# Antibody Fv mutations against a bacterial pentapeptide repeat-containing protein

A tyrosine on one of the target's loops, ringed by the antibody's heavy chain, is the landmark of this site. The target is a bacterial pentapeptide repeat-containing protein, and the binder is an antibody Fv. All structures here are modeled, so every effect on binding is a prediction, not a measurement.

Target sequence: MVPYGRNLSTNCSGIELIEEDLSYTNLEEFDLSKANLQKTDLSYANLRGADLSEASLQGANLRGADLTGAYLNRTNLQGADLDGAALEYVDLSTSIYNEETIWTKGFSPNDDTGLEESFGNILD

Starting Fv: VH: EVQLVQSGAEVKKPGESLKISCKGSGYIFTSGYIGWVRQMPGKGLEWMGIISTASSSTRYSPSFQGQVTISADKSISTAYLQWSSLKASDTAMYYCARGPQASLNMQFWGQGTLVTVSS VL: DIQMTQSPSSLSASVGDRVTITCRASQSIRFDLNWYQQKPGKAPKLLIYAADELASGVPSRFSGSGSGTDFTLTISSLQPEDFATYYCQQSRGLSNTFGQGTKVEVK

Computed backbone of the complex, before any changes:
Amino acid sequence: MVPYGRNLSTNCSGIELIEEDLSYTNLEEFDLSKANLQKTDLSYANLRGADLSEASLQGANLRGADLTGAYLNRTNLQGADLDGAALEYVDLSTSIYNEETIWTKGFSPNDDTGLEESFGNILD
Amino acid sequence: EVQLVQSGAEVKKPGESLKISCKGSGYIFTSGYIGWVRQMPGKGLEWMGIISTASSSTRYSPSFQGQVTISADKSISTAYLQWSSLKASDTAMYYCARGPQASLNMQFWGQGTLVTVSS
Amino acid sequence: DIQMTQSPSSLSASVGDRVTITCRASQSIRFDLNWYQQKPGKAPKLLIYAADELASGVPSRFSGSGSGTDFTLTISSLQPEDFATYYCQQSRGLSNTFGQGTKVEVK
Repeated sequence: MVPYGRNLSTNCSGIELIEEDLSYTNLEEFDLSKANLQKTDLSYANLRGADLSEASLQGANLRGADLTGAYLNRTNLQGADLDGAALEYVDLSTSIYNEETIWTKGFSPNDDTGLEESFGNILD
Repeated sequence: EVQLVQSGAEVKKPGESLKISCKGSGYIFTSGYIGWVRQMPGKGLEWMGIISTASSSTRYSPSFQGQVTISADKSISTAYLQWSSLKASDTAMYYCARGPQASLNMQFWGQGTLVTVSS
Repeated sequence: DIQMTQSPSSLSASVGDRVTITCRASQSIRFDLNWYQQKPGKAPKLLIYAADELASGVPSRFSGSGSGTDFTLTISSLQPEDFATYYCQQSRGLSNTFGQGTKVEVK
């Protein structure tokens, strides 16, 4: 379903969607690179294989979202809520997050000894 | 210290089964991925596939889909690569590797397992 | 599947030379490119991840550049321990394919 009258075809690079409600939407394999998704509700969205490279998800609600295989290169996740999100096959090595970022249960990007400072800077 | 220790070299005949292992230590085994890489004698690196050690979800290279099985046993922090019927063309060095948590790069490598399949 | 093509297949160089190795992807992989070094009889070693990020413990004479489809590994001043084979690898597709390798040999 194309949400709320916006034409969100797969090519949405750089789109401004600040504080929008995109919960339960199908965004599979969408190009959302460089998108401004600050404080956007993406809860339970299908983001499988979506390109979120260089996007801002600062303060976004990603609870229950399916991010399997999504591209999060240089993505801002500060303050994002990823509890219950599927994070299989994502690479967070260049993602930005902080102590306010909520991760899915049993997941901790800071738990890998010897690489904490080279993996995901905390920018508070 | 993150370490991946692989099982020892194997000498096998065509048609035999084989399961080689990769035991991880020094990190939370279920916090990432184990990938497998083949290197045939004198040849380059070939990505075979990867497993999420938390969920056992796998992805395979098309060249290896249906040819090998990748699995893990979280109770002993061990990933496996398995053939049901070896071919002489399976003669190669096999590496396991992982990145830091939540990373798909291959920063930590096992020492390799040499598999020789002679006809 | 995303194919990775390295150039050259081999090169001869002397200590102190500036060495460049290129890698081309069959489609855009944005920044999802790693570089590895492998010496005979040893497992590969990660040098660069995310196209231009230096891996921990890797000397600063190694650098990576590029995005999209065209990538370069540079060794600014070749050292004796740098004679090895170098591989690029993309990590964007469903398979994380390697390039065919570039052997750097003593001139």

Numbering runs sequentially along each chain, not by an antibody scheme. The landmark is target Tyr89, in a site rich in aspartate and glutamate that also includes Arg74. Each variant is compared with the parent, the best design up to that point.

## Light-chain Asp32Asn

With Asp32Asn in CDR-L1, predicted affinity increases. Both side chains hydrogen-bond to target Asn73, so the benefit may come from shedding a negative charge near an acidic surface. Elsewhere, heavy-chain Arg98 gains a salt bridge to target Asp111. This variant becomes the parent.

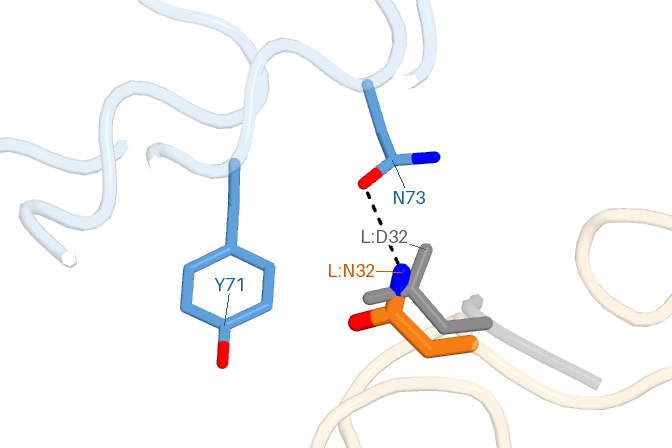
Light-chain Asp32Asn near target Tyr71 and Asn73, with the old side chain gray, the new one orange and target residues blue. Only one of the repeated predictions is pictured each time, with dashes for its possible hydrogen bonds; the text goes by what most predictions agree on, which may be fewer bonds.

## Heavy-chain Tyr33Ile and Ala102Gly

Tyr33Ile in CDR-H1 with Ala102Gly in CDR-H3 gives a far poorer predicted binder, whose pose is uncertain. In the parent, Tyr33 packs against target Tyr89 and hydrogen-bonds to its backbone, while Ala102 pairs backbones with target Leu92 and touches Pro109. Isoleucine lacks the hydroxyl and glycine may loosen the loop, so either could be responsible. The parent stays.

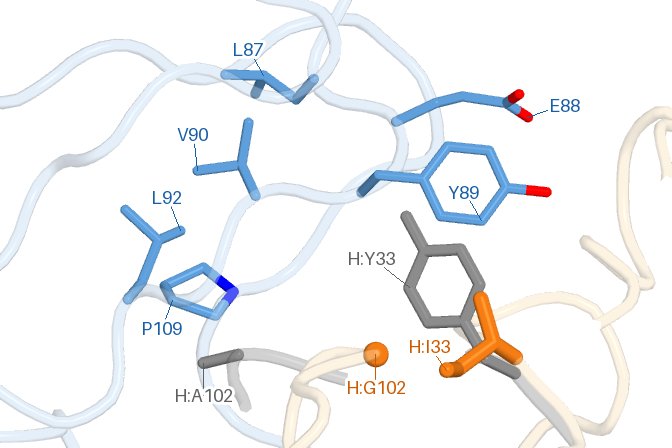
Heavy-chain Tyr33Ile and Ala102Gly overlaid on the parent's pose, near target Tyr89, Leu92 and Pro109.

## Light-chain Ala50Asp

The predicted effect of Ala50Asp in CDR-L2 is positive. Alanine only grazes target Arg74 and Thr94. Aspartate hydrogen-bonds to target Asn73 and Thr94, and engages Arg74 through a salt bridge and a backbone hydrogen bond. A short carboxylate appears to suit this polar, locally basic spot, even though the heavy-chain Arg98 salt bridge is lost. Asp50 is carried forward.

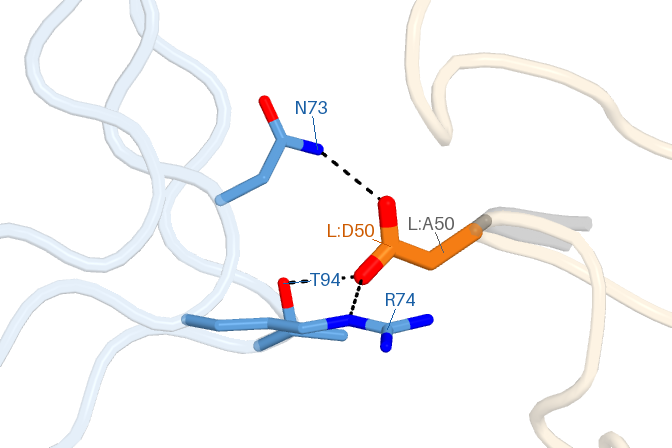
Light-chain Ala50Asp beside target Asn73, Arg74 and Thr94.

## Heavy-chain Ile50Phe and light-chain Arg92Lys

Predicted affinity is much lower with heavy-chain Ile50Phe (CDR-H2) and light-chain Arg92Lys (CDR-L3), and no reliable pose emerges. The parent's Ile50 rests against target Tyr89, and its Arg92 forms a salt bridge with target Asp51 while lying against Tyr71. Phenylalanine may crowd Tyr89, or lysine may be a poor substitute for the flat guanidinium group. Neither is kept.

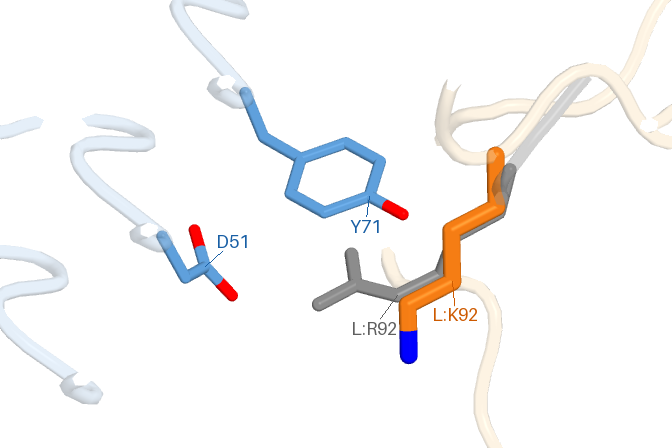
Light-chain Arg92Lys overlaid on the parent's pose, with target Asp51 and Tyr71.

## Light-chain Asp50Glu

Asp50Glu in CDR-L2 is predicted to bind worse. Glutamate keeps the contacts with target Asn73, Arg74 and Thr94, but the longer side chain brings its charge close to target Asp91. Heavy-chain CDR-H3 also loses packing against target Tyr89, Pro109 and Asp112, although Arg98 regains its salt bridge. Length seems to matter as well as charge, and aspartate stays.

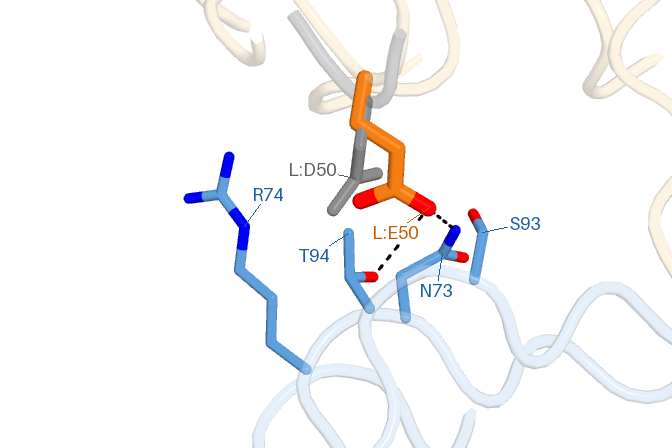
Light-chain Asp50Glu among target Asn73, Arg74, Ser93 and Thr94.

## Heavy-chain Ser103Lys and Leu104Ile

Combining Ser103Lys and Leu104Ile in CDR-H3 has a strongly negative predicted effect and leaves the pose unresolved. In the parent, Ser103 skims target Asp91 and Ser93, and Leu104 lies against target Tyr89, Val90 and Asp91. Lysine may be too long for the space despite the nearby acid, or isoleucine's branching may spoil the fit. The pair is dropped.

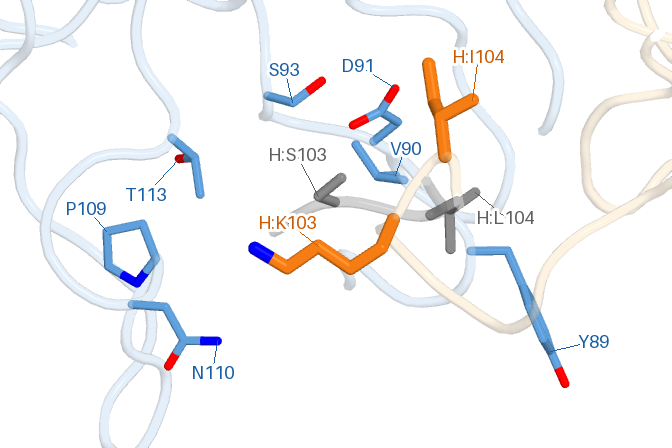
Heavy-chain Ser103Lys and Leu104Ile near target Tyr89, Val90, Asp91 and Ser93.

## Heavy-chain Pro100Arg and light-chain Phe31Leu

Heavy-chain Pro100Arg (CDR-H3) plus light-chain Phe31Leu (CDR-L1) is predicted to bind far worse, with no dependable model of the complex. The parent's Pro100 touches target Asp112, and its Phe31 packs against target Glu54 and Arg74. Losing proline's rigidity or the aromatic face could outweigh any attraction between arginine and Asp112. The parent is unchanged.

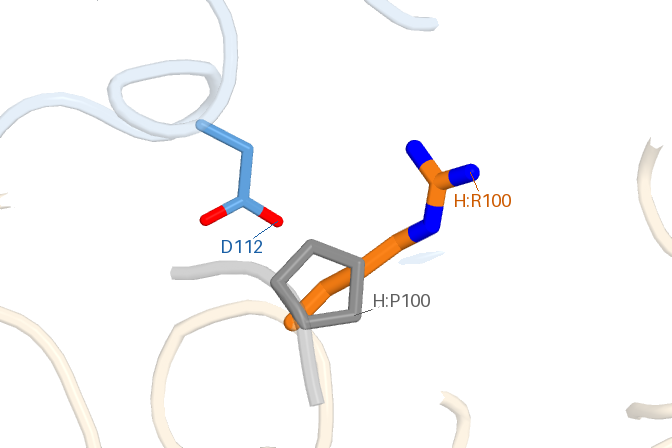
Heavy-chain Pro100Arg overlaid on the parent's pose, beside target Asp112.

## Heavy-chain Tyr27Arg and Tyr33Ser

Predicted affinity decreases with Tyr27Arg and Tyr33Ser, both in CDR-H1. Tyr27 has no consistent target contact, whereas arginine hydrogen-bonds to the backbone of target Asp111. Ser33 hardly reaches target Tyr89, giving up the tyrosine's packing and hydrogen bond. That loss plausibly outweighs new bonds to target Glu88 and Asp111, though neither mutation is tested alone. Both are discarded.

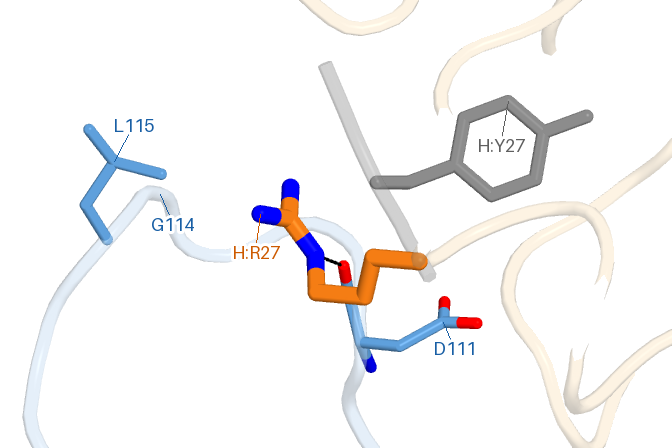
Heavy-chain Tyr27Arg near target Asp111, Gly114 and Leu115, with the parent overlaid on the variant's pose.

## Heavy-chain Ser31Arg and light-chain Glu53Lys

The variant with heavy-chain Ser31Arg (CDR-H1) and light-chain Glu53Lys (CDR-L2) is a better predicted binder. Ser31 brushes target Asp111, and arginine only brushes Gly106, Ser108 and Asp112. Lys53 packs against target Thr94 as glutamate does, but sits near the like-charged Arg74. Heavy-chain Gln101 gains a hydrogen bond to the backbone of target Gly106.

These contacts explain little. Added positive charge facing an acidic target may help, but the credit cannot be divided. Both mutations enter the parent.

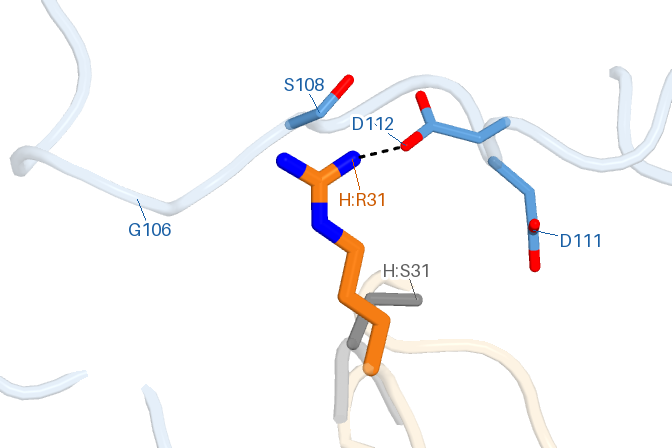
Heavy-chain Ser31Arg near target Gly106, Ser108, Asp111 and Asp112.

## Light-chain Tyr49Gln

For the framework mutation Tyr49Gln, predicted affinity is lower. The tyrosine ring covers target Ser93 and Thr94, which glutamine scarcely reaches, and light-chain Lys53 also loses its packing on Thr94. The broad ring probably supplies a fit that new heavy-chain contacts with target Tyr89 and Asp91 cannot replace. Tyr49 is retained.

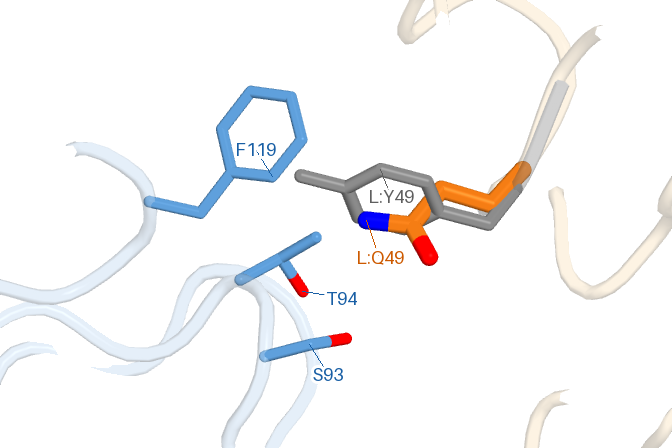
Light-chain Tyr49Gln beside target Ser93, Thr94 and Phe119.

## Heavy-chain Arg59His

Arg59His in CDR-H2 leaves predicted affinity about the same. Both residues pack against target Tyr89, suggesting that the position needs a flat surface more than a charge. Contacts gained elsewhere with target Tyr89 and Ser93 bring no clear benefit, and the parent keeps Arg59.

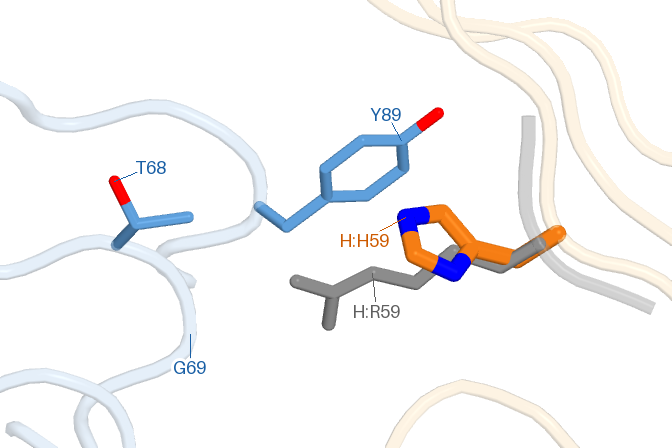
Heavy-chain Arg59His near target Thr68, Gly69 and Tyr89.

## Heavy-chain Ile28Thr and light-chain Asn96His

Together, heavy-chain Ile28Thr (CDR-H1) and light-chain Asn96His (CDR-L3) have a neutral predicted effect. Neither original residue contacts the target consistently. Thr28 just reaches target Asp111 and Asp112, and His96 remains unengaged. Gains around target Tyr89 and Asp91 may offset losses that include contacts with Gly106 and Phe107. The pair is not adopted.

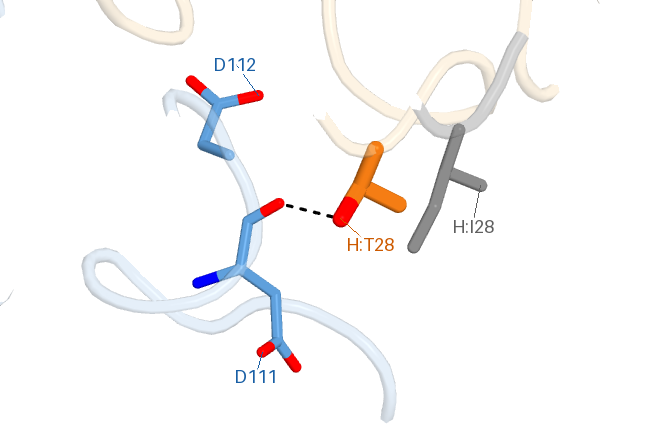
Heavy-chain Ile28Thr near target Asp111 and Asp112.

## Heavy-chain Ala102Ser and light-chain Asn32Arg

Predicted affinity decreases sharply with heavy-chain Ala102Ser (CDR-H3) and light-chain Asn32Arg (CDR-L1), and the pose cannot be trusted. The parent's Ala102 nestles against target Leu92 and Pro109, where a hydroxyl may be unwelcome. Its Asn32 hydrogen-bonds to target Asn73, where arginine may be too bulky. Either could explain the result, and neither is kept.

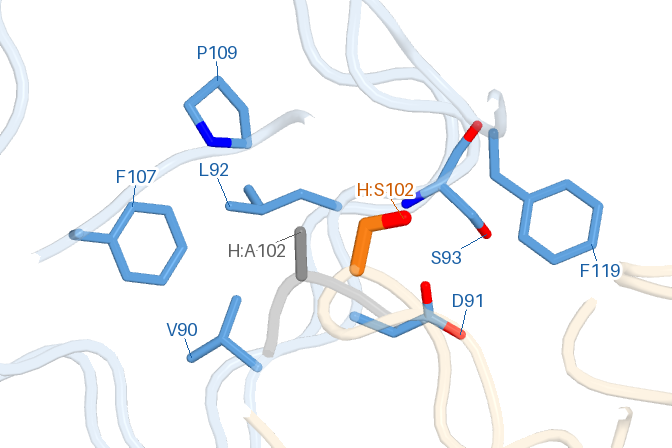
Heavy-chain Ala102Ser overlaid on the parent's pose, near target Leu92, Phe107 and Pro109.

## Heavy-chain Asn105His

With Asn105His in CDR-H3, predicted affinity is essentially unchanged. Asparagine and histidine both make only glancing contact with target Asp91 and Ser93, which may explain the tolerance. Heavy-chain Arg31 gains a hydrogen bond to the backbone of target Gly106 without evident benefit. Asn105 stays.

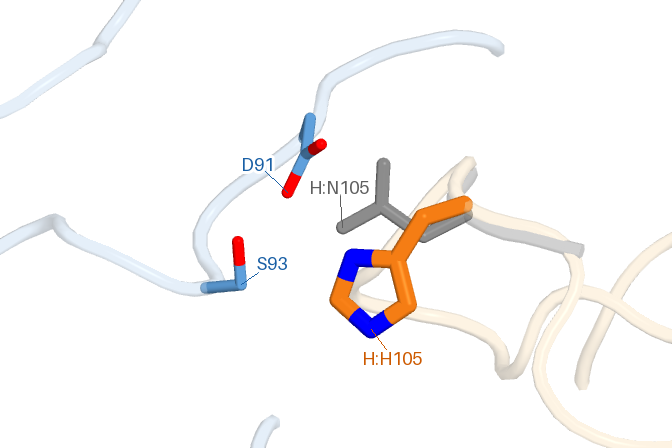
Heavy-chain Asn105His beside target Asp91 and Ser93.

## Heavy-chain Arg98Pro and light-chain Asp50Ser

Heavy-chain Arg98Pro (CDR-H3) with light-chain Asp50Ser (CDR-L2) makes a much poorer predicted binder that lacks a credible pose. The mutations remove the charges that pair with target Asp111 and Arg74, respectively, and proline may also distort the base of CDR-H3. Their shares of the loss are unknown, and the parent stands.

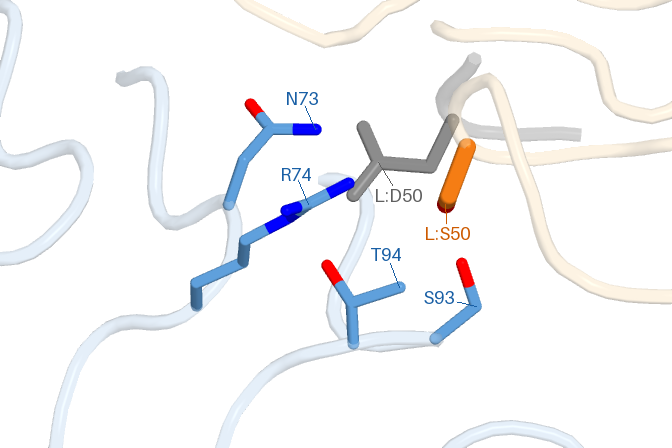
Light-chain Asp50Ser overlaid on the parent's pose, among target Asn73, Arg74, Ser93 and Thr94.

## The best design and what the target favors

The best design carries heavy-chain Ser31Arg and light-chain Asp32Asn, Ala50Asp and Glu53Lys. Its predicted affinity is far higher than that of the starting Fv, and its interface is modeled with confidence.

Best Fv: VH: EVQLVQSGAEVKKPGESLKISCKGSGYIFTRGYIGWVRQMPGKGLEWMGIISTASSSTRYSPSFQGQVTISADKSISTAYLQWSSLKASDTAMYYCARGPQASLNMQFWGQGTLVTVSS VL: DIQMTQSPSSLSASVGDRVTITCRASQSIRFNLNWYQQKPGKAPKLLIYDADKLASGVPSRFSGSGSGTDFTLTISSLQPEDFATYYCQQSRGLSNTFGQGTKVEVK

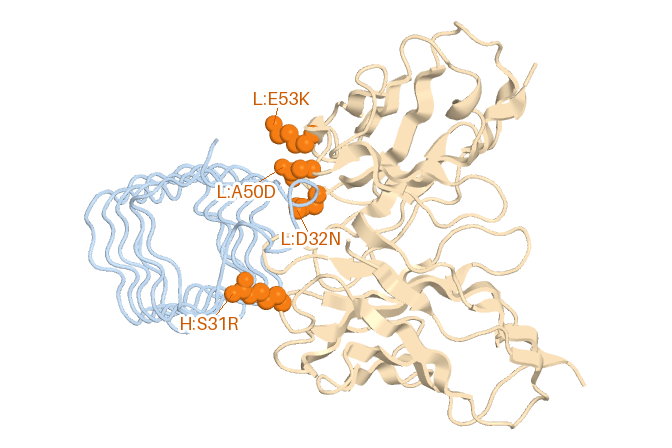
The whole complex, with the target pale blue, the binder pale orange and side chains that differ from the start as orange spheres.

The predictions favor enclosing target Tyr89 with heavy-chain Tyr33, Ile50, Leu104 and either arginine or histidine at 59, while heavy-chain Ser52 and Ser55 hydrogen-bond to target Glu88. Small, nonpolar heavy-chain Ala102 fits against target Leu92, although support for it and several neighbors comes from paired mutations.

On the light chain, they favor neutral asparagine at 32 facing target Asn73, a short acid at 50 facing Arg74, and an aromatic ring at 49 over Ser93 and Thr94. Light-chain Arg30 and Arg92 and heavy-chain Arg98 pair with target aspartates, and extra positive charge at the rim may help.

The predictions argue against lengthening the light-chain acid at 50 toward target Asp91, replacing the interface tyrosines with smaller residues, or reshaping heavy-chain positions 100 to 104.